Engineer: The target is a DRBM domain-containing protein from Pleosporales: MATSRSETYVQKLQSYCASNRLEPPQFQDFSDPRGIRTAWSSSVFVQGREFRAHLWRDYRYLEQSREEAAEIAYKAIAVTSGYPPGR
The starting antibody Fv is: VH: QVQLLESGAVLARPGTSVKISCKASGFSITDYGIHWVKQRPGQGLEWIGGNDALKDRTMYDPKFQGRVTITADTSTSTVFMELSSLRSEDTAVYYCAREEDFYIDYWGQGTLVTVSS VL: DIQMTQSPSSLSASVGDRVTITCKASQDIDNDLSWYQQKPEKAPKSLIYYADNLADGVPSRFSGSGSGTDYTLTISSLQPEDFATYYCLQLFIDPLTFGGGTKVEIK

Co-folded model of the target and the binder:
């Protein structure tokens, strides 16, 4: 399906794992109470390696937290395969 | 367009209560925190408390020791602050403010409360 | 409670000057620090969020920096409309706490 948006890093990471016959990436979310709001962050595991998002976000940005973790993971995998991540 | 519209100025006597409204337009109050901030004449900004209407969670600064109540009505997109047992030091402008993702991005115009005998 | 120590409490500067205002938090606040501008009898206006992100519509002469406990607001070239009081705010944990404010006067 053609869209005006580029593929997310979660989608790229899922496709990478599927294409390489790896287990699907596994996400883990973390919470930290801060008052009226709770802060959220995420990790993703690929082949047992943990890739951790750096930012803590409001619950409404939980998907963006997972996207950050997926971006870190995907770029690390691309560097491991000999293609450096953009900087 | 995002707007926070506060109720009008109040003249009150000591020992009474005031209830200020903050009507949100251009967004849903279930998507953002709403905070209340006090500013005495010529003084700095002081946080009173805040509300997360989605989670029905409210927190207050201990300095207001049970004199403040913040409530939300999601059907009218309005947050209220009630301050009881008014004192002369409660004379101030009271702002409501919207929080998104750990920052305040919009402020109400402020409500002047004057407490005089 | 996190205390925010803002300095200086006031300053005078000329149009075109570089102005620097600091806030020190009593503990690490993970860059959950914002800066606000307030003109007399007006509501505060958001300038900077998450320590170094410029809010929409804010001129690029404003910038934020810092991490951990130490944060800075910079106005690279002061303009006449920048006469105001500036406040930092930590949004890391309730109760939210403001710095004491910095009044900027233009000579």
């Amino acid at each position: 399906m053609a869209t005006s948006r580029s593929e997310t890093y979660v989608q790229k990471l899922q496709s990478y794992c599927a294409s390489n016959r790896l287990e699907p990436p596994q996400f883990q979310d973390f919470s930290d109470p801060r008052g009226i709001r709770t802060a959220w962050s995420s990790s993703v595991f690929v082949q047992g390696r943990e890739f951790r998002a750096h930012l803590w976000r409001d619950y409404r940005y939980l998907e963006q937290s997972r996207e950050e973790a997926a971006e870190i993971a995907y770029k690390a995998i691309a560097v491991t395969s000999g293609y450096p991540p953009g900087r | 367009q995002v707007q926070l519209l506060e109720s009008g100025a109040v003249l009150a006597r000591p020992g009474t209560s005031v209830k200020i409204s903050c009507k949100a337009s251009g967004f849903s109050i279930t998507d953002y925190g709403i905070h209340w901030v006090k500013q005495r004449p010529g003084q700095g900004l002081e946080w009173i408390g805040g509300n997360d209407a989605l989670k029905d969670r409210t927190m207050y600064d201990p300095k207001f020791q049970g004199r403040v109540t913040i409530t939300a009505d999601t059907s009218t997109s309005t947050v209220f602050m009630e301050l009881s047992s008014l004192r002369s030091e409660d004379t101030a402008v009271y702002y409501c403010a919207r929080e998104e993702d750990f920052y305040i991005d919009y402020w109400g115009q402020g409500t002047l409360v004057t407490v005089s005998s | 409670d996190i205390q925010m120590t803002q300095s200086p409490s006031s300053l005078s500067a000329s149009v075109g000057d570089r102005v620097t205002i600091t806030c020190k938090a009593s503990q690490d606040i993970d860059n959950d620090l914002s800066w606000y501008q307030q003109k007399p009898e007006k509501a505060p206006k958001s300038l900077i969020y998450y320590a170094d992100n410029l809010a929409d519509g804010v001129p690029s002469r404003f910038s934020g920096s810092g991490s951990g406990t130490d944060y800075t607001l910079t106005i690279s070239s002061l303009q006449p409309e920048d006469f105001a009081t500036y406040y930092c705010l930590q949004l890391f944990i309730d109760p939210l706490t403001f710095g004491g404010g910095t009044k900027v006067e233009i000579k």

Where does it sit?

Analyst: On two mostly loop segments of the target, Arg34 to Ala39 and Leu55 to Tyr61. Antibody residues carry HC or LC for heavy or light chain, and unprefixed residues are the target's. Numbering is sequential along each chain. All structures and binding effects here are computed, not measured.

Engineer: What does the mutant with HC p.Gly33Arg and HC p.Thr58Ser do?

Analyst: Both original residues graze Ile36, the glycine also Arg37. Predicted affinity is far lower, and no reliable pose emerges. A positive charge beside Arg37 is a plausible cause, though the mutations aren't separated.

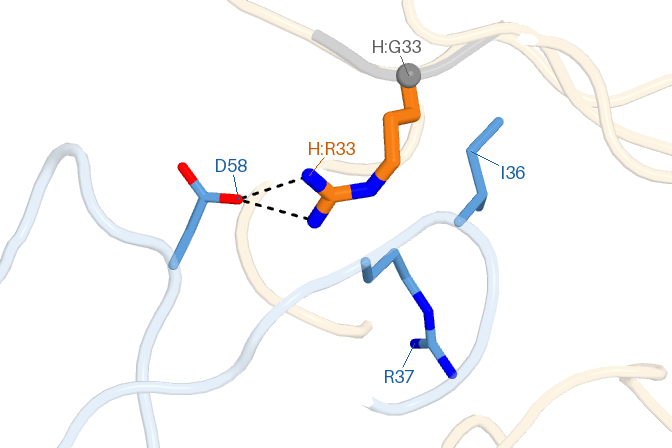
HC p.Gly33Arg near Ile36, Arg37 and Asp58, with the old side chain gray, the new one orange and target residues blue. Only one of the repeated predictions is pictured each time, with dashes for its possible hydrogen bonds; the text counts only contacts that most of the models share.

Engineer: And HC p.Asp52Asn?

Analyst: The aspartate lies against Ile36 and forms a salt bridge with Arg37. Computed binding goes down sharply, leaving the pose uncertain. Asparagine is similar in size but neutral, so the charge probably matters.

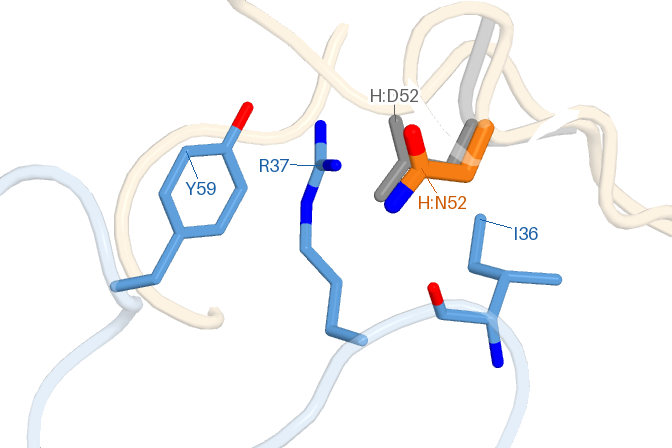
HC p.Asp52Asn overlaid on the parent pose, with Ile36, Arg37 and Tyr59.

Engineer: What about HC p.Phe102Met?

Analyst: The ring nestles among Arg34, Arg37, Ala39, Arg57 and Asp58. This is a predicted loss. Methionine keeps Arg37, Ala39 and Arg57 but releases the others. A flat aromatic face probably suits these arginines better than a flexible chain.

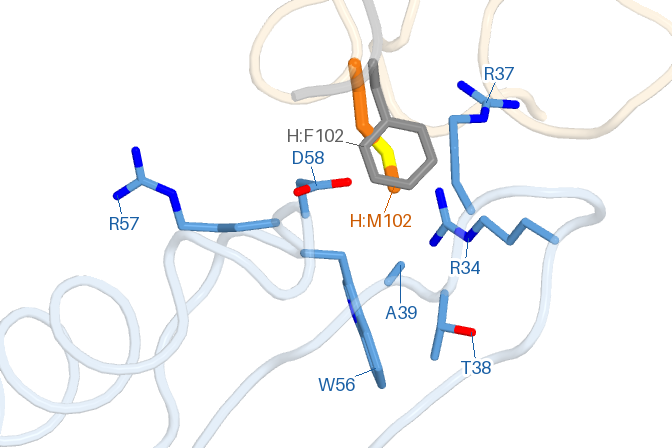
HC p.Phe102Met among Arg34, Arg37, Ala39, Arg57 and Asp58.

Engineer: How does HC p.Asp31His fare?

Analyst: The aspartate touches Arg60 and hydrogen-bonds to it through its own backbone. Predicted affinity is about level, so the parent sequence stays. Histidine preserves that backbone bond, which may explain the tolerance.

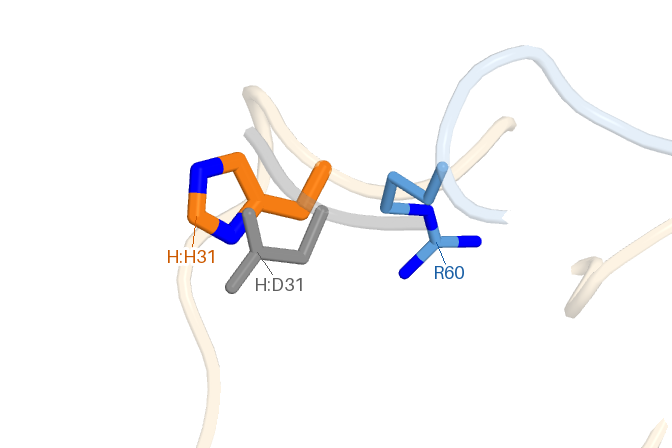
HC p.Asp31His beside Arg60.

Engineer: And HC p.Glu99Asn?

Analyst: The glutamate only brushes Ile36 and Arg37. The mutant is far inferior by the score and has no dependable pose. Such light contact hardly explains that, but negative charge near Arg37 may count even without a steady salt bridge.

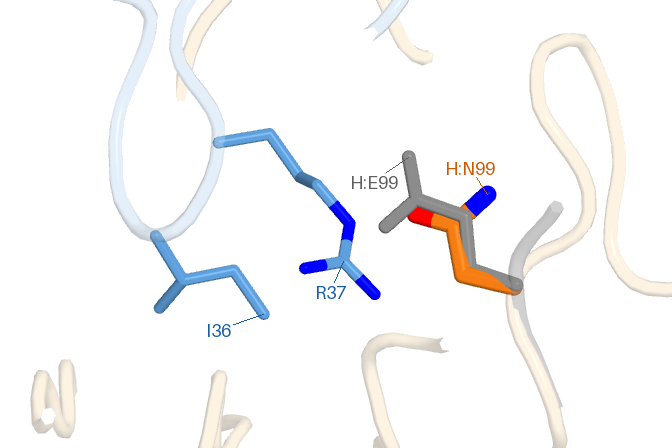
HC p.Glu99Asn overlaid on the parent pose, with Ile36 and Arg37.

Engineer: What of HC p.Tyr32Arg with LC p.Asp94Ser?

Analyst: The tyrosine's backbone hydrogen-bonds to Arg37. The aspartate rests on Gly35 and bonds to the backbone of Arg34 and Ile36. Computed binding goes down. The new arginine sits close to the like-charged Arg60, while serine merely skims Gly35. Either repulsion or the lost bonds could be responsible.

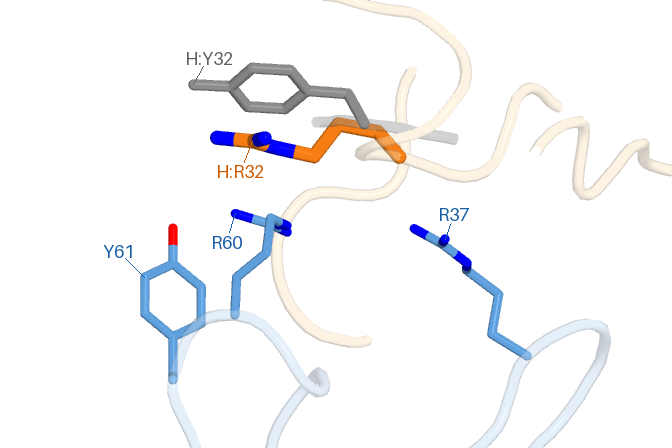
HC p.Tyr32Arg with Arg37, Arg60 and Tyr61.

Engineer: And HC p.Gly33His with HC p.Glu99Asp?

Analyst: Both original residues make only glancing contact with Ile36 and Arg37. Predicted affinity is higher, and this becomes the parent sequence. Histidine packs against both and hydrogen-bonds to Arg60, while aspartate forms a salt bridge with Arg37. HC Asp52 now engages Tyr59 and Arg60. Filled space and a better-placed acid may both contribute.

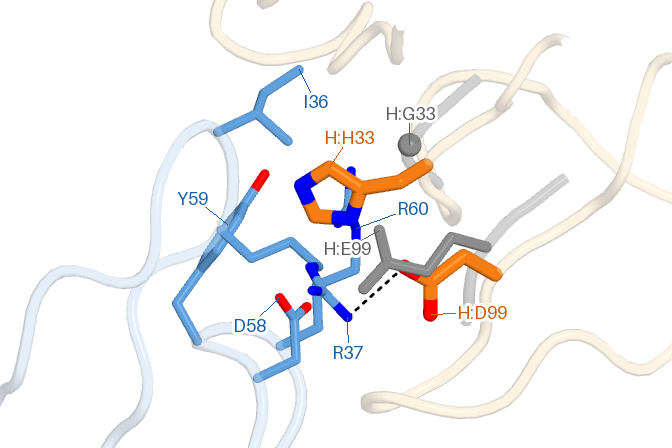
HC p.Gly33His and HC p.Glu99Asp with Ile36, Arg37 and Arg60.

Engineer: What happens with HC p.Lys55Thr and LC p.Leu96Gln?

Analyst: The lysine leans on Tyr59, and the leucine grazes Arg37. The predicted loss is large. Threonine has no lasting target contact, glutamine still only grazes Arg37, and HC Asp52 loses its bond to Tyr59. Weaker support for Tyr59 may contribute, though either mutation could be responsible.

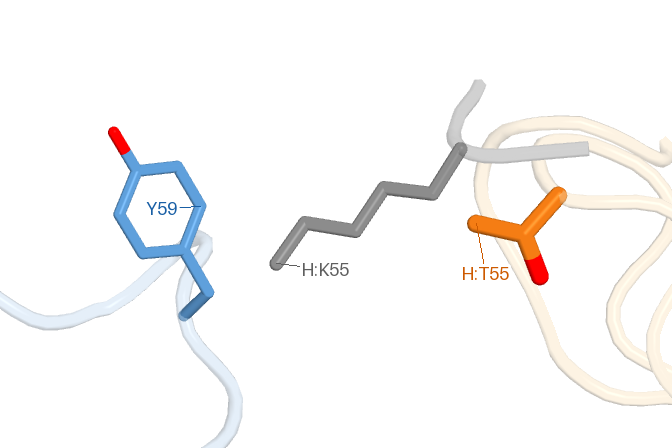
HC p.Lys55Thr near Tyr59.

Engineer: And HC p.Gly50Tyr?

Analyst: The glycine lies just within reach of Ile36. Computed binding drops steeply, with no trustworthy pose. There is probably no room for a large ring here.

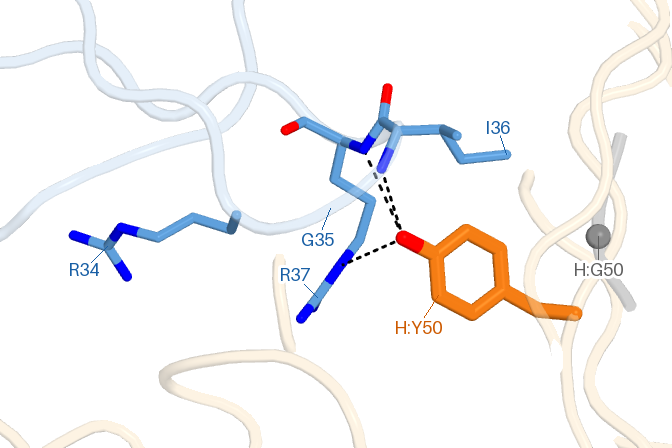
HC p.Gly50Tyr near target residues Arg34 to Arg37.

Engineer: How about HC p.Asp52Val with HC p.Lys55Phe?

Analyst: The aspartate touches Ile36, hydrogen-bonds to Tyr59 and pairs with Arg60, while the lysine rests on Tyr59. Predicted affinity is much lower. Valine retains only Ile36, and phenylalanine finds no steady partner. This fits a need for the acid at HC 52, although both positions change.

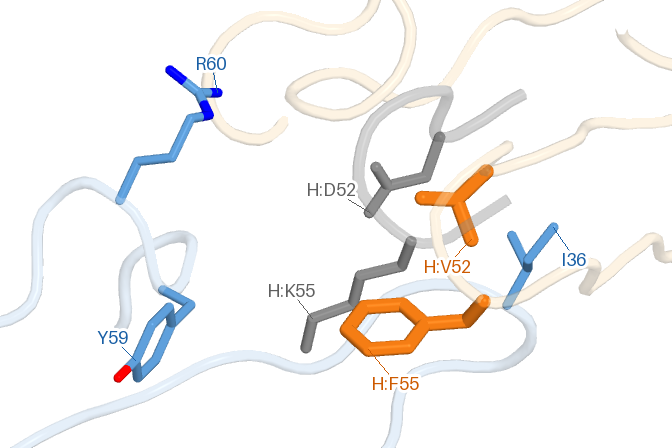
HC p.Asp52Val and HC p.Lys55Phe with Ile36, Tyr59 and Arg60.

Engineer: And HC p.Asp31Thr with HC p.Phe102Asp?

Analyst: The aspartate's backbone bonds to Arg60, and the ring fills its arginine-lined pocket. By the score the mutant is far inferior, and its placement is unresolved. Since HC 31 tolerates histidine, losing the ring is the likelier cause. Nearby arginines apparently don't guarantee that an acid fits.

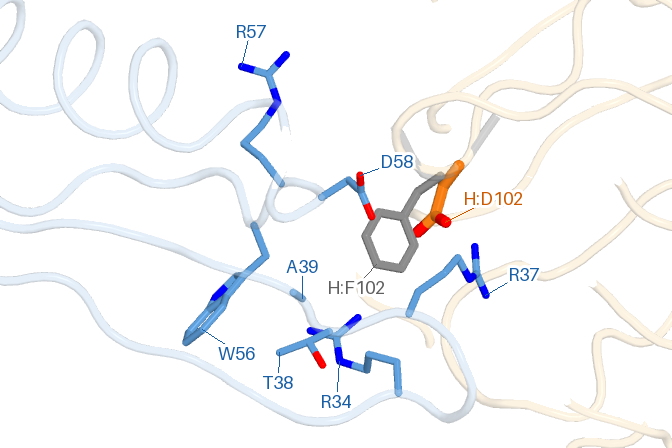
HC p.Phe102Asp overlaid on the parent pose, with Arg34, Arg37, Ala39, Arg57 and Asp58.

Engineer: What does HC p.Phe102Ile do alone?

Analyst: It replaces the same ring, which spans Arg34, Arg37, Ala39, Arg57 and Asp58. Computed binding goes far down. Isoleucine reaches only Arg57, and HC Asp101 comes close to the like-charged Asp58. Hydrophobicity seems insufficient without the ring's shape.

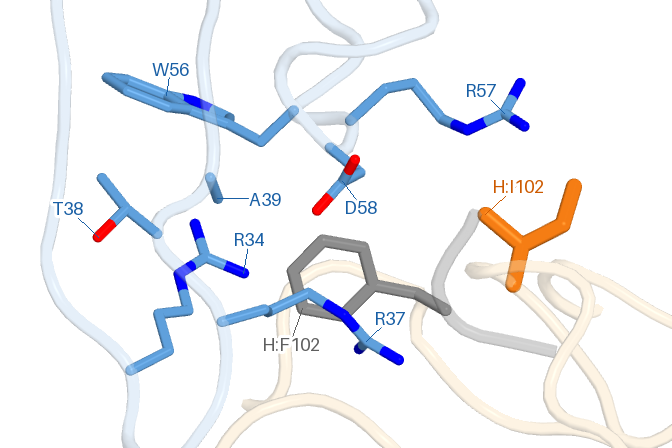
HC p.Phe102Ile among Arg34, Arg37, Ala39, Arg57 and Asp58.

Engineer: And HC p.Tyr32Phe with HC p.His33Leu?

Analyst: The tyrosine now scarcely meets Arg60. The histidine bonds to it and touches Ile36 and Arg37. Predicted affinity is essentially unchanged, and the parent sequence stays. Phenylalanine still brushes Arg60, and leucine packs against Arg37. Uncharged bulk at HC 33 may therefore matter more than the hydrogen bond.

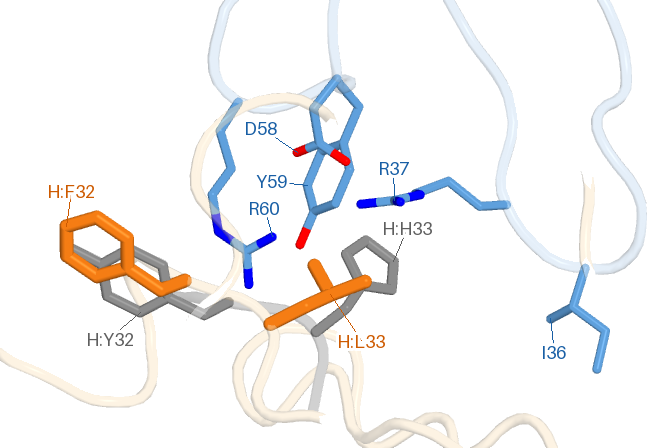
HC p.His33Leu and HC p.Tyr32Phe with Ile36, Arg37 and Arg60.

Engineer: What about HC p.Tyr32Asp with LC p.Asp94Thr?

Analyst: The tyrosine skims Arg60, while the aspartate grips Arg34 through Ile36 and forms a salt bridge with Arg37. The result is a predicted loss. The new aspartate hydrogen-bonds to Tyr61, but threonine keeps only the bond to Ile36's backbone. As with serine, a looser hold on this loop may contribute, though HC 32 changes in both mutants.

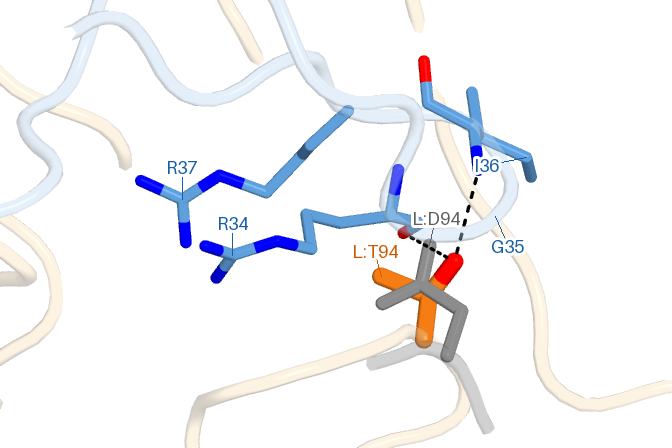
LC p.Asp94Thr beside target residues Arg34 to Arg37.

Engineer: And HC p.Glu100Met with LC p.Ile93Asp?

Analyst: The glutamate touches and hydrogen-bonds to Tyr61, and the isoleucine lies against Arg34. Predicted affinity is lower. Methionine hardly reaches Tyr61. Aspartate touches Arg34 without forming a salt bridge, and both HC Phe102 and LC Asp94 lose contact with that arginine. Disturbance at either spot could explain it.

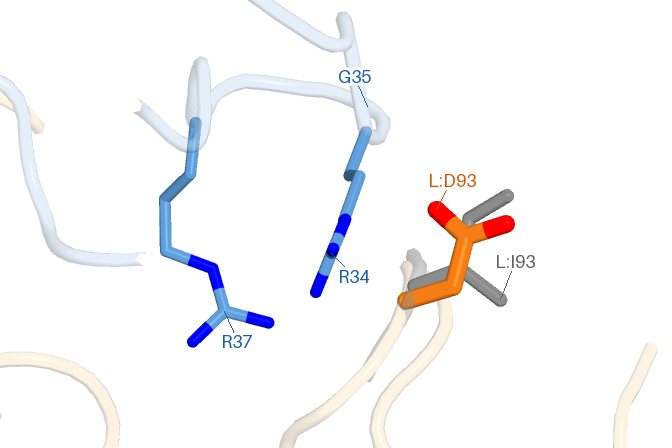
LC p.Ile93Asp with Arg34, Gly35 and Arg37.

Engineer: How does HC p.Glu100Pro compare?

Analyst: It replaces that same glutamate on Tyr61. Computed binding goes up, making this the parent sequence. Proline packs against Tyr61 without the hydrogen bond, and HC His33 switches its bond from Arg60 to Arg37. The contacts don't clearly explain the gain, but proline may stiffen the CDR-H3 loop in a useful shape.

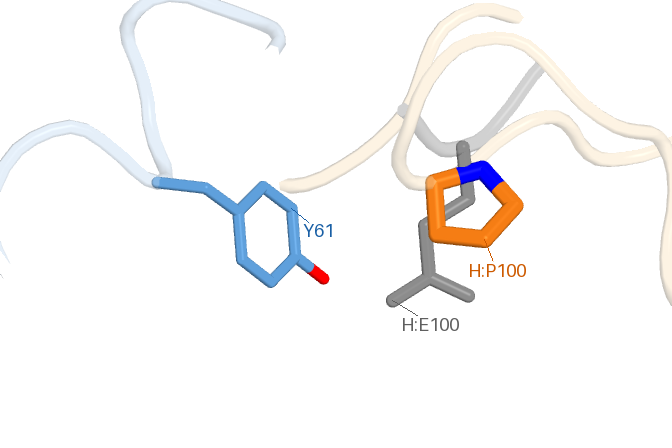
HC p.Glu100Pro beside Tyr61.

Engineer: And LC p.Asp32Tyr?

Analyst: The aspartate forms a salt bridge with Arg34. The mutant is about equal by the score and isn't kept. Tyrosine gives up the bridge, but packs against Leu55 and Trp56 and bonds to Trp56's backbone. The exchange seems to balance out.

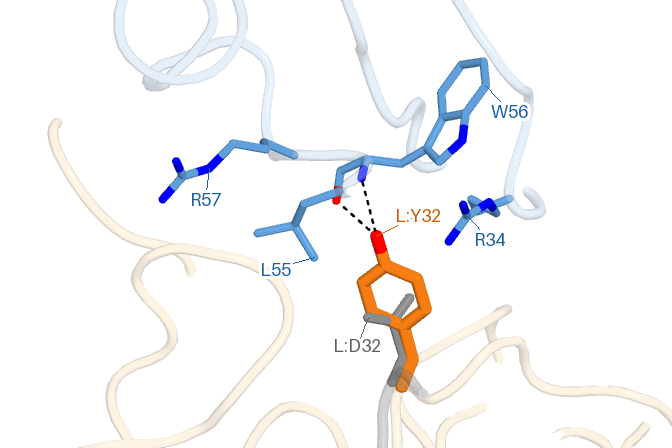
LC p.Asp32Tyr with Arg34, Leu55 and Trp56.

Engineer: What about LC p.Asp32Tyr together with LC p.Asp94Glu?

Analyst: LC Asp32 pairs with Arg34, while LC Asp94 touches Gly35 and bonds to Ile36's backbone. This is a predicted gain, and both mutations are kept. Tyrosine again meets Leu55 and Trp56. Glutamate lies along Arg34, Gly35 and Ile36, bonding to the backbones of Arg34, Ile36 and Arg37. Since tyrosine alone is neutral, the longer acid probably supplies the gain, at least in this pairing.

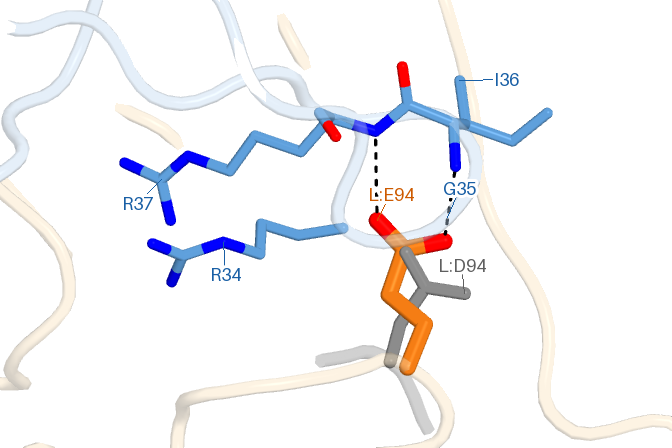
LC p.Asp94Glu beside target residues Arg34 to Arg37.

Engineer: Which design comes out best overall?

Analyst: That one, carrying HC p.Gly33His, HC p.Glu99Asp, HC p.Glu100Pro, LC p.Asp32Tyr and LC p.Asp94Glu. Its predicted affinity is far higher than at the start, and its modelled interface is confident.

Its sequence is: VH: QVQLLESGAVLARPGTSVKISCKASGFSITDYHIHWVKQRPGQGLEWIGGNDALKDRTMYDPKFQGRVTITADTSTSTVFMELSSLRSEDTAVYYCARDPDFYIDYWGQGTLVTVSS VL: DIQMTQSPSSLSASVGDRVTITCKASQDIDNYLSWYQQKPEKAPKSLIYYADNLADGVPSRFSGSGSGTDYTLTISSLQPEDFATYYCLQLFIEPLTFGGGTKVEIK

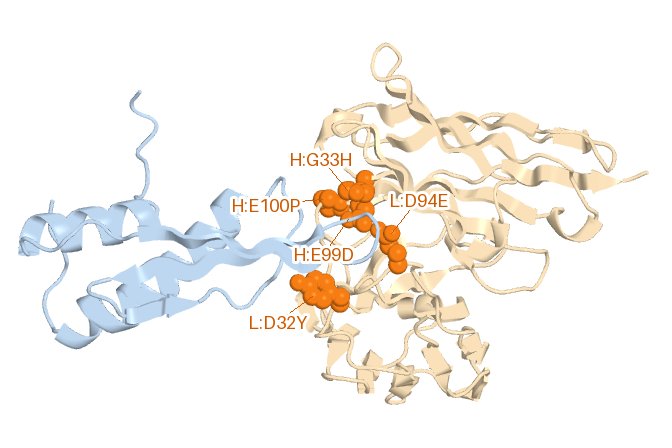
The whole final complex, with the target pale blue, the binder pale orange and side chains that differ from the start as orange spheres.

Engineer: So what does this target want from a binder?

Analyst: The predictions favor precisely placed acids around an aromatic anchor. HC Asp52 pairs with Arg60, HC Asp99 with Arg37, and HC Asp101, which is never varied, with Arg57. HC Phe102 supplies the ring among Arg37, Ala39, Arg57 and Asp58. LC 94 favors glutamate, which reaches along the Arg34 to Arg37 backbone.

Around these, the predictions favor histidine or leucine at HC 33, glycine at HC 50, proline at HC 100 and probably lysine at HC 55, against Tyr59. LC 32 accepts aspartate or tyrosine.

They disfavor neutralizing HC 52 or HC 99, replacing the HC 102 ring with an aliphatic or acidic side chain, and crowding HC 50. On the weaker evidence of paired mutations, they also argue against small neutral residues at LC 94 and new arginines facing the target's own.